Reading a nanobody interface on TdaC, one swap at a time

The target is prephenate dehydratase TdaC from Alphaproteobacteria, or possibly one domain of it: MDVQFETNSDVGYIPDAETFAWVKQVHTLGPTGTNCERAALSWALRRCQNASVKLHRTMEQAADSVACQDGAVLVGVVAYPHLHSIIYAHIQKMKLLDVFIMNTDNMVLASRTGAEPLTCATHPAPEKLLPTKVERRFVSSNVVAARDCAEGHADGCITTLCAAEKFGLPILRKFGPVPMGFTIHGPLEKRACQDCTQHA

The starting binder is a 120-residue nanobody: QVQLQESGGGLVQPGGSLRLSCTASESLPNFYYMGWYRQISGKERELVARILIEDDTTDYSDSVKGRFTITRDNTKNTVYLQMNSLKRGDTAVYYCNALAKREYEYPPIWGQGTQVTVSS

Co-folded model of the target and the binder:
Amino acid sequence: MDVQFETNSDVGYIPDAETFAWVKQVHTLGPTGTNCERAALSWALRRCQNASVKLHRTMEQAADSVACQDGAVLVGVVAYPHLHSIIYAHIQKMKLLDVFIMNTDNMVLASRTGAEPLTCATHPAPEKLLPTKVERRFVSSNVVAARDCAEGHADGCITTLCAAEKFGLPILRKFGPVPMGFTIHGPLEKRACQDCTQHA
Amino acid sequence: QVQLQESGGGLVQPGGSLRLSCTASESLPNFYYMGWYRQISGKERELVARILIEDDTTDYSDSVKGRFTITRDNTKNTVYLQMNSLKRGDTAVYYCNALAKREYEYPPIWGQGTQVTVSS
Repeated sequence: MDVQFETNSDVGYIPDAETFAWVKQVHTLGPTGTNCERAALSWALRRCQNASVKLHRTMEQAADSVACQDGAVLVGVVAYPHLHSIIYAHIQKMKLLDVFIMNTDNMVLASRTGAEPLTCATHPAPEKLLPTKVERRFVSSNVVAARDCAEGHADGCITTLCAAEKFGLPILRKFGPVPMGFTIHGPLEKRACQDCTQHA
Repeated sequence: QVQLQESGGGLVQPGGSLRLSCTASESLPNFYYMGWYRQISGKERELVARILIEDDTTDYSDSVKGRFTITRDNTKNTVYLQMNSLKRGDTAVYYCNALAKREYEYPPIWGQGTQVTVSS
């Protein structure tokens, strides 16, 4: 019962509504063309003064970068399979600062040839959109799923409509945009960036 | 290295007009947005106006809405700020600002600033 966590006296408290002007860097899962990228750009535009946006190969790498820097925040997504692990791994350095809903790009099943695929590249988060019988080739993002399908590493993919069109992939099914929760994580105490240039 | 070059600042009477220009060393589609911030003496830098390059969506601070207009010319790699009905409170250093597109990041770029002084 006696937990180490300091309790917030206000149930449902979100940190004060001052602008996120202290934020200089917004980190999230890449590459370009991901829903996390869109969420990070949208949030930075709305809530920050002049923040850079940085894209990482994994959410875990993004979180590690934020934990090492003043003035940085992480954009997470509630559908990320291990978001809870990231939260608890960094609980001494980061906390939830903001939450918002944004529609994803239209989620689609695409195939290289237009035929029903036997194998599909997919990120783990949306993989249940595939029938059980389809073999999964797990990849790091929806954009990578489309790229790997186009390059012949799988017959089909679960990806975004935008990514499928970018790689010229025939669309077999559209699942529509998904309202999705995005989370902002940052330092326990607000502070201006000091020595943000440890590795230039 | 991307560079932003401001011009068009100067001294103007209250109620007057000025037009700022910001020319980029790269094509405008290489940017997510361009715009201006200003720093009034003794205050922190604040957004004035911003234009998203993809679709021309604009964003203005409340203090300049209806008086300032941001536009762009892709052929000149230039963004303009038309400032009308200037007030003494608009006196500031105006900085061109952009968010560049790169493969794995969107870094902010700043100009060196141009002084605007509104005085009788």

The site spans a helical face of the target (Glu37, Leu41, Ser42, Leu45), a strand from Ser52 to Leu55, and loop residues Thr32 and Gln49 to Ala51. The binder's CDR1 and CDR2 meet the helix, while its CDR3 runs along the strand. Residues are numbered sequentially along each chain, without an antibody numbering scheme.

All structures and binding effects here are computed, not measured in a laboratory. Each variant is compared with the template, the best design so far, which is initially the starting binder.

Problem: The binder's Leu99, in CDR3, grazes the target's Leu41, Ala51 and Ser52. Is Leu99→Pro predicted to bind at least as well as the template?

Solution: No, it is predicted to fall far short, and the complex has no reliable placement. Proline restricts the backbone and removes its amide hydrogen, which may distort the start of the loop.

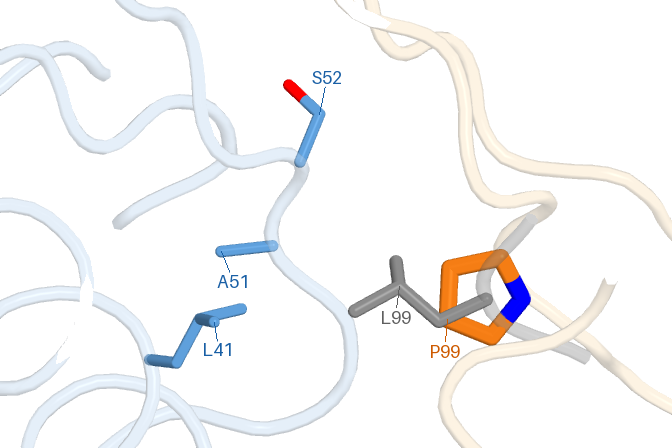
Leu99→Pro, overlaid on the template's pose near the target's Leu41, Ala51 and Ser52, with the old side chain gray, the new one orange and target residues blue. In every panel, a dashed line is a polar contact in that particular model; a bond that most other predictions lack is treated as absent in the text.

Problem: In CDR1, the binder's Tyr32 rests against the target's Leu41. Is predicted binding impaired by Tyr32→Arg?

Solution: Yes, the modelled binding is severely impaired, leaving no trustworthy contacts to inspect. A flexible, charged side chain is probably a poor substitute for a ring covering a hydrophobic leucine.

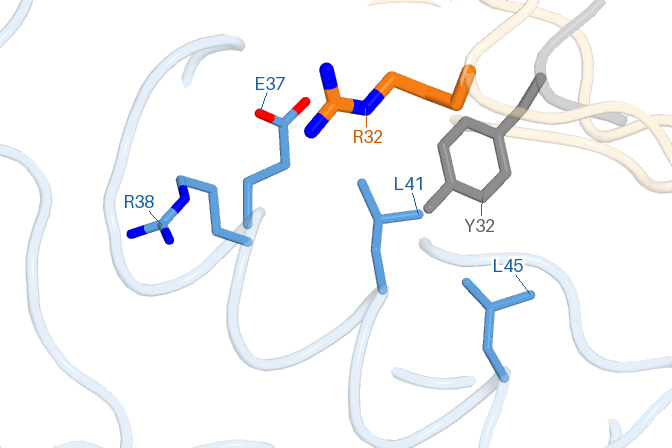
Tyr32→Arg with the target's Glu37, Arg38, Leu41 and Leu45.

Problem: The binder's Glu105, in CDR3, lies against the target's Lys54. Should the prediction for Glu105→Asp be tagged better, worse or tie?

Solution: Worse, by a wide computed margin, and the binder's position becomes uncertain. Aspartate keeps the charge but is one methylene shorter, so it may lack the reach to lie along the lysine.

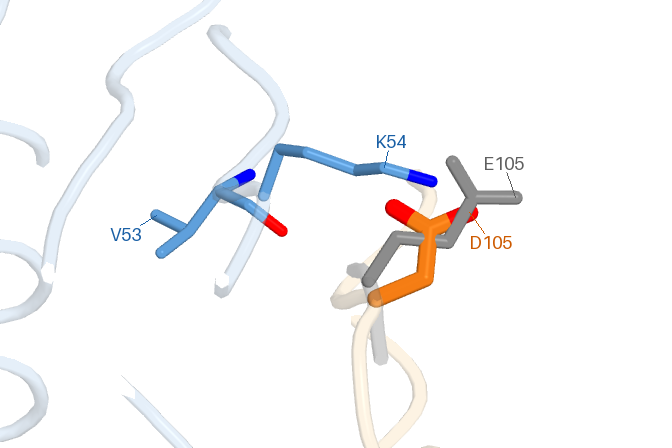
Glu105→Asp beside the target's Val53 and Lys54.

Problem: The binder's Tyr33, in CDR1, contacts the target's Leu45 and hydrogen-bonds to its Asn50. Is any binding penalty expected from Tyr33→Trp?

Solution: Yes, a heavy penalty is expected, with no dependable arrangement of the two chains. Tryptophan is still aromatic, but it lacks the hydroxyl and its wider ring system may not fit between these partners.

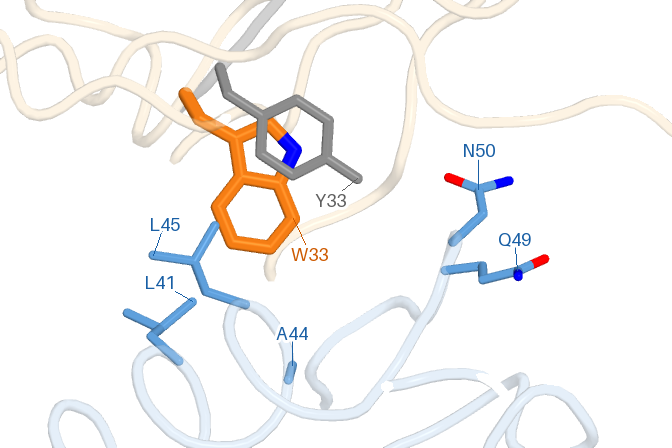
Tyr33→Trp among the target's Leu41, Leu45, Gln49 and Asn50.

Problem: The binder's Tyr106, in CDR3, presses against the target's Glu37, Leu41 and Val53, hydrogen-bonds to Glu37, and pairs backbones with Val53. How does Tyr106→Lys alter modelled recognition of the target?

Solution: Predicted recognition worsens sharply, and no convincing complex emerges. Lysine could in principle attract Glu37, but its narrow chain probably cannot replace the ring's broad contact with Leu41 and Val53.

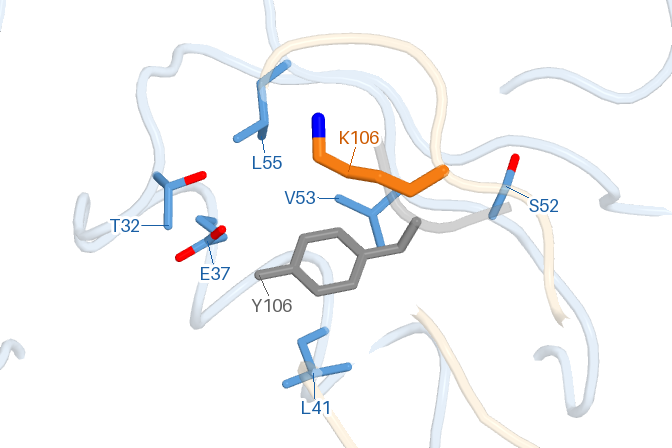
Tyr106→Lys with the target's Glu37, Leu41, Val53 and Leu55.

Problem: The binder's Tyr32 still covers the target's Leu41. Would Tyr32→Lys be expected to compromise the binder's hold?

Solution: Yes, the predicted hold is badly compromised and the placement is unreliable. Lysine fares like arginine, which suggests that a long, positively charged side chain is ill suited to this hydrophobic stretch of helix.

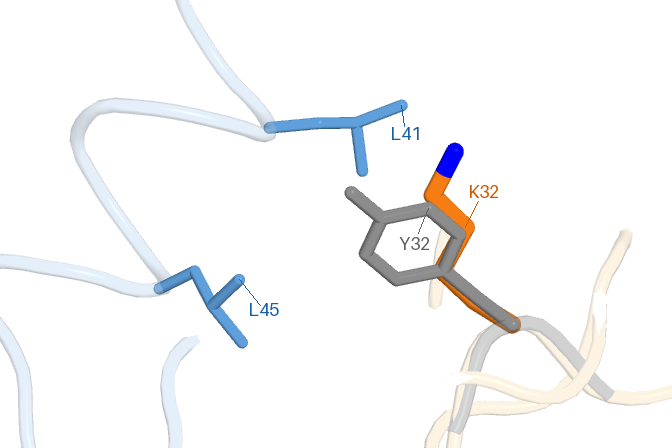
Tyr32→Lys, overlaid on the template's pose beside the target's Leu41 and Leu45.

Problem: Tyr32→Ile puts an uncharged, branched side chain where the binder's ring meets the target's Leu41. Is this variant predicted to match or surpass the template?

Solution: No, it is predicted to fall short, though less drastically than the charged variants, and its pose is also uncertain. Hydrophobic character seems to help without being enough; tyrosine's length or flat surface probably matters too.

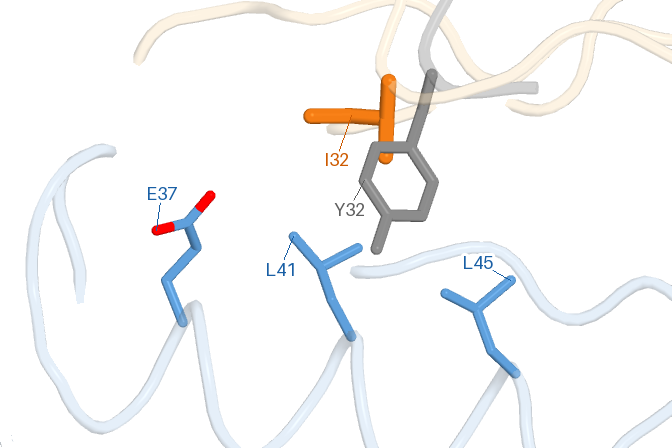
Tyr32→Ile with the target's Glu37, Leu41 and Leu45.

Problem: The binder's Leu99 makes only light contact with the target's Leu41, Ala51 and Ser52. Does Leu99→Phe impair computed binding?

Solution: Yes, computed binding is greatly impaired, and the binder finds no settled position. Light contact need not mean spare room: a rigid ring may crowd the target or the binder's own neighbouring residues.

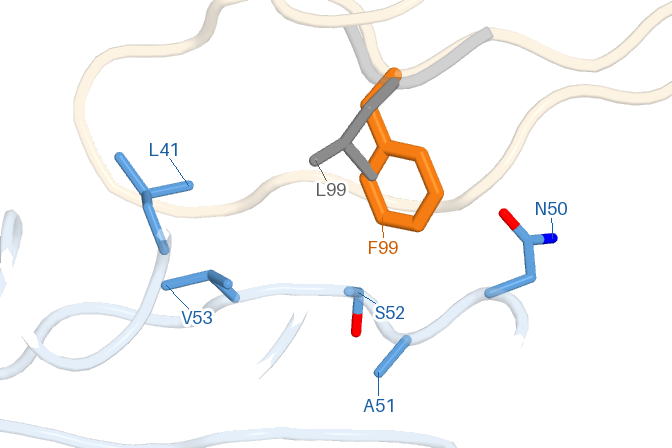
Leu99→Phe, overlaid on the template's pose near the target's Leu41 and Asn50 to Val53.

Problem: Tyr106→Phe keeps the binder's ring that touches the target's Leu41 and Val53, and removes the hydroxyl that bonds to Glu37. Is the predicted result better, worse or a tie?

Solution: Much worse in the prediction, with no credible pose. Since only the hydroxyl differs, its hydrogen bond to Glu37 is probably central to anchoring the loop. The lysine variant suggests that a donor without the ring is not enough either.

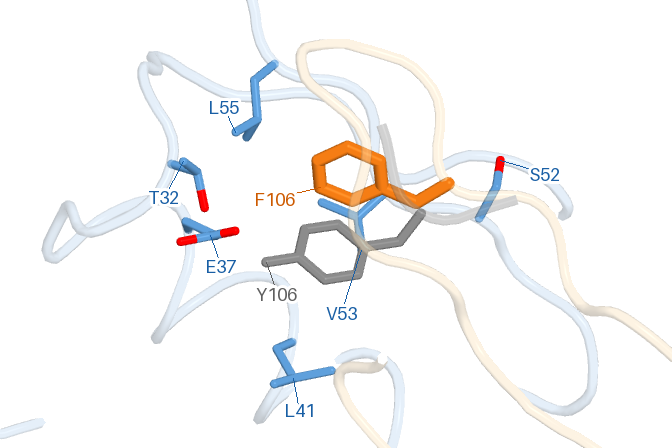
Tyr106→Phe with the target's Thr32, Glu37, Leu41 and Val53.

Problem: The binder's Tyr104, in CDR3, leans on the target's Pro31 and Leu55 and forms a backbone-to-backbone hydrogen bond with Leu55. Does Tyr104→Phe carry a predicted binding penalty?

Solution: None; it brings a predicted gain, and this variant becomes the template. Phe104 keeps the backbone bond, but the packing against Pro31 and Leu55 is no longer evident, so its contacts do not explain the improvement. This hydroxyl had no hydrogen bond to the target, which may be why it is dispensable.

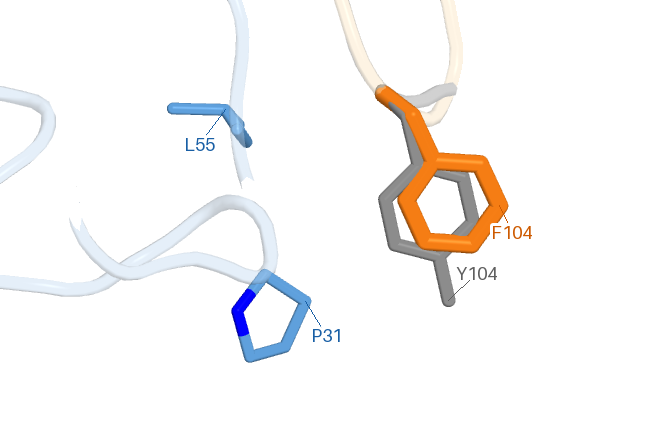
Tyr104→Phe beside the target's Pro31 and Leu55.

Problem: In the Phe104 template, the binder's Glu105 both lies against the target's Lys54 and forms a salt bridge with it. How does Glu105→Asp affect predicted recognition here?

Solution: Modelled recognition again worsens greatly, with no dependable complex. The same result in two templates supports the inference that negative charge is not sufficient, and that glutamate's length is needed to meet Lys54.

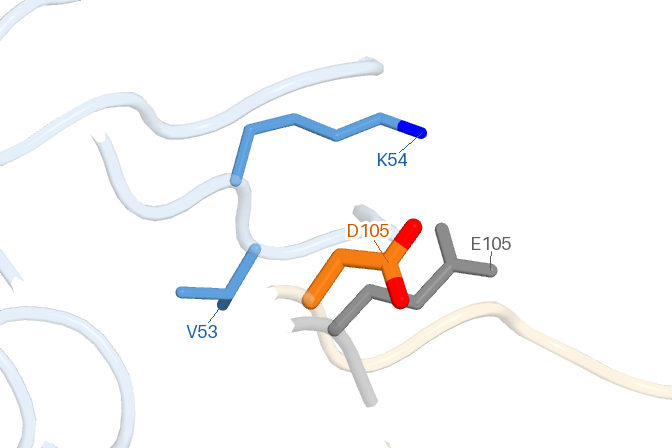
Glu105→Asp with the target's Val53 and Lys54.

Problem: The binder's Asp56, in CDR2, has no consistent contact with the target. Would Asp56→Ser be predicted to compromise the hold?

Solution: No, the predicted hold stays about the same. Serine makes no lasting contact either, so this position probably lies outside the working interface. The swap is not carried forward.

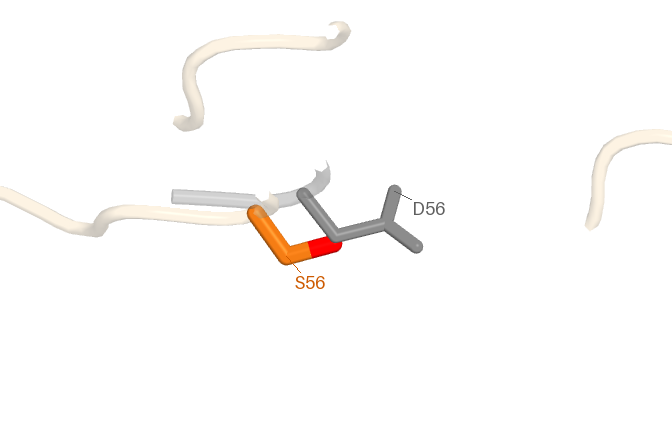
Asp56→Ser, with no target residue near enough to be drawn.

Problem: The binder's Tyr106 still engages the target's Glu37, Leu41 and Val53. Is Tyr106→Val predicted to be at least the template's equal?

Solution: No, its computed binding falls far below the template's, and no reliable pose remains. Valine suits strands and could keep the backbone pairing with Val53, but it is probably too short to span the gap to the helix and cannot bond to Glu37.

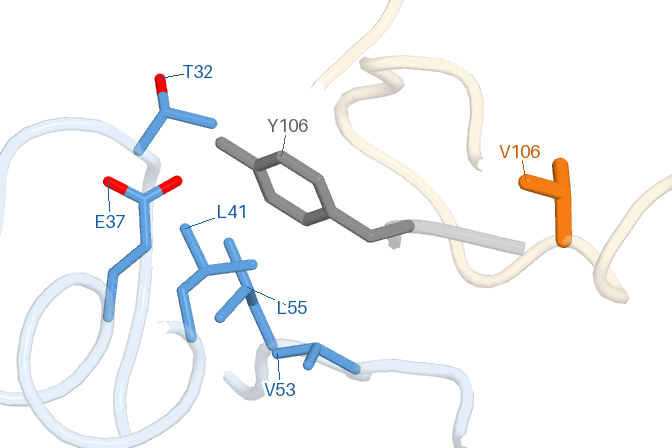
Tyr106→Val, overlaid on the template's pose near the target's Glu37, Leu41 and Val53.

Problem: The binder's Leu99 brushes the target's Leu41, Ala51 and Ser52. Is modelled binding impaired by Leu99→Trp?

Solution: Yes, the predicted impairment is large, and the binder cannot be placed with confidence. With proline and phenylalanine, this suggests that the position needs a flexible side chain of moderate size, perhaps to support the loop's shape as much as to touch the target.

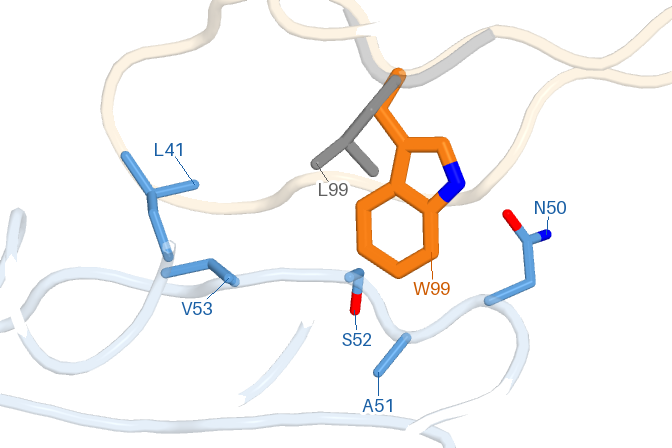
Leu99→Trp, overlaid on the template's pose near the target's Leu41 and Asn50 to Val53.

Problem: The binder's Tyr33 sits against the target's Leu45 and hydrogen-bonds to its Asn50. Which tag fits the prediction for Tyr33→Phe: better, worse or tie?

Solution: Worse, though the predicted loss is smaller than with tryptophan. Phe33 still contacts Leu45 but loses the bond to Asn50. A ring of the same size apparently preserves the fit, while the hydroxyl adds a useful polar link.

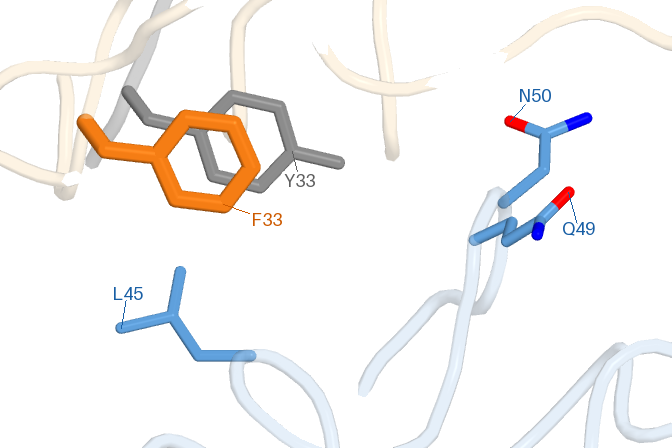
Tyr33→Phe with the target's Leu45, Gln49 and Asn50.

Problem: The binder's Pro107, in CDR3, makes only glancing contact with the target's Ser52. Is a binding penalty predicted for Pro107→Asn?

Solution: None; binding is predicted to improve, and the variant becomes the template, now carrying Phe104 and Asn107. The asparagine hydrogen-bonds to the target's Lys54, which also pairs with the binder's Glu105. That added bond is the likely benefit, although freeing the backbone from proline may contribute.

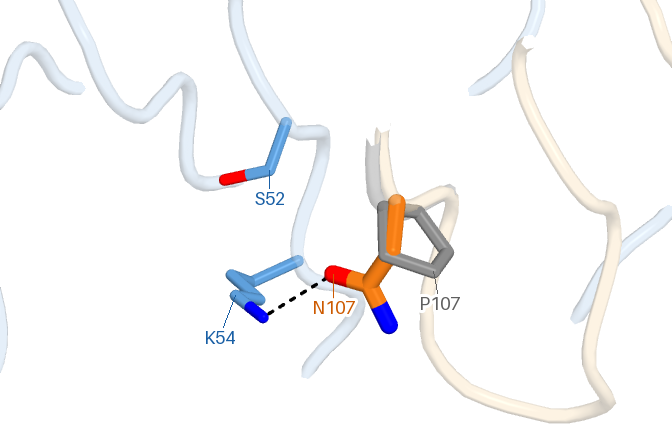
Pro107→Asn beside the target's Ser52 and Lys54.

Problem: With Asn107 next to it, the binder's Tyr106 keeps its contacts with the target's Glu37, Leu41 and Val53. How does Tyr106→Val alter computed recognition in this template?

Solution: Predicted recognition worsens steeply, once more without a believable pose. The neighbouring bond to Lys54 does not appear to make up for losing both the ring and its hydroxyl.

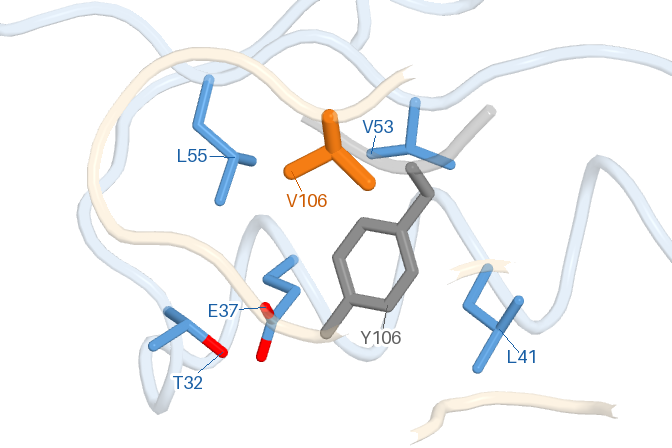
Tyr106→Val with the target's Thr32, Glu37, Leu41 and Val53.

The best design overall carries Tyr104→Phe + Pro107→Asn. It has a confidently modelled interface and is predicted to bind far better than the starting nanobody.

Its sequence is: QVQLQESGGGLVQPGGSLRLSCTASESLPNFYYMGWYRQISGKERELVARILIEDDTTDYSDSVKGRFTITRDNTKNTVYLQMNSLKRGDTAVYYCNALAKREFEYNPIWGQGTQVTVSS

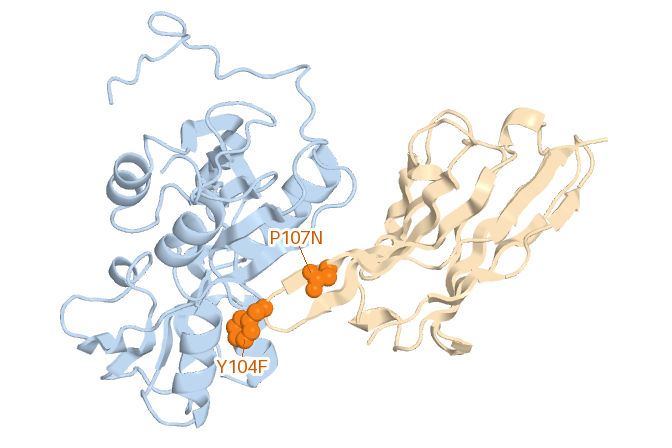
The whole final complex, with the target pale blue, the binder pale orange and the side chains changed by Tyr104→Phe + Pro107→Asn as orange spheres.

The predictions favor a CDR3 that pairs its backbone with the target's strand, binder position 104 with Leu55 and 106 with Val53. Position 106 calls for tyrosine, whose ring meets the target's Leu41 and Val53 while its hydroxyl bonds to Glu37. The target's Lys54 is best served by glutamate at binder position 105 and asparagine at 107, and phenylalanine is preferred to tyrosine at 104.

Against the helix, the predictions favor the binder's Tyr32 on the target's Leu41, and Tyr33 linking the target's Leu45 and Asn50. Supporting contacts, untested by any swap, come from the binder's Arg50 and Leu52 on Leu45, Tyr37 on the backbone of Gln49, Asn97 and Trp110 on Asn50, and Pro108 on Asn50 to Ser52.

The changes to avoid in the binder, by these predictions, are positive charge or isoleucine at 32, a larger ring at 33, proline or aromatic bulk in place of Leu99, a shorter acid at 105, and the loss of a tyrosine hydroxyl that bonds to the target, as at 33 and 106.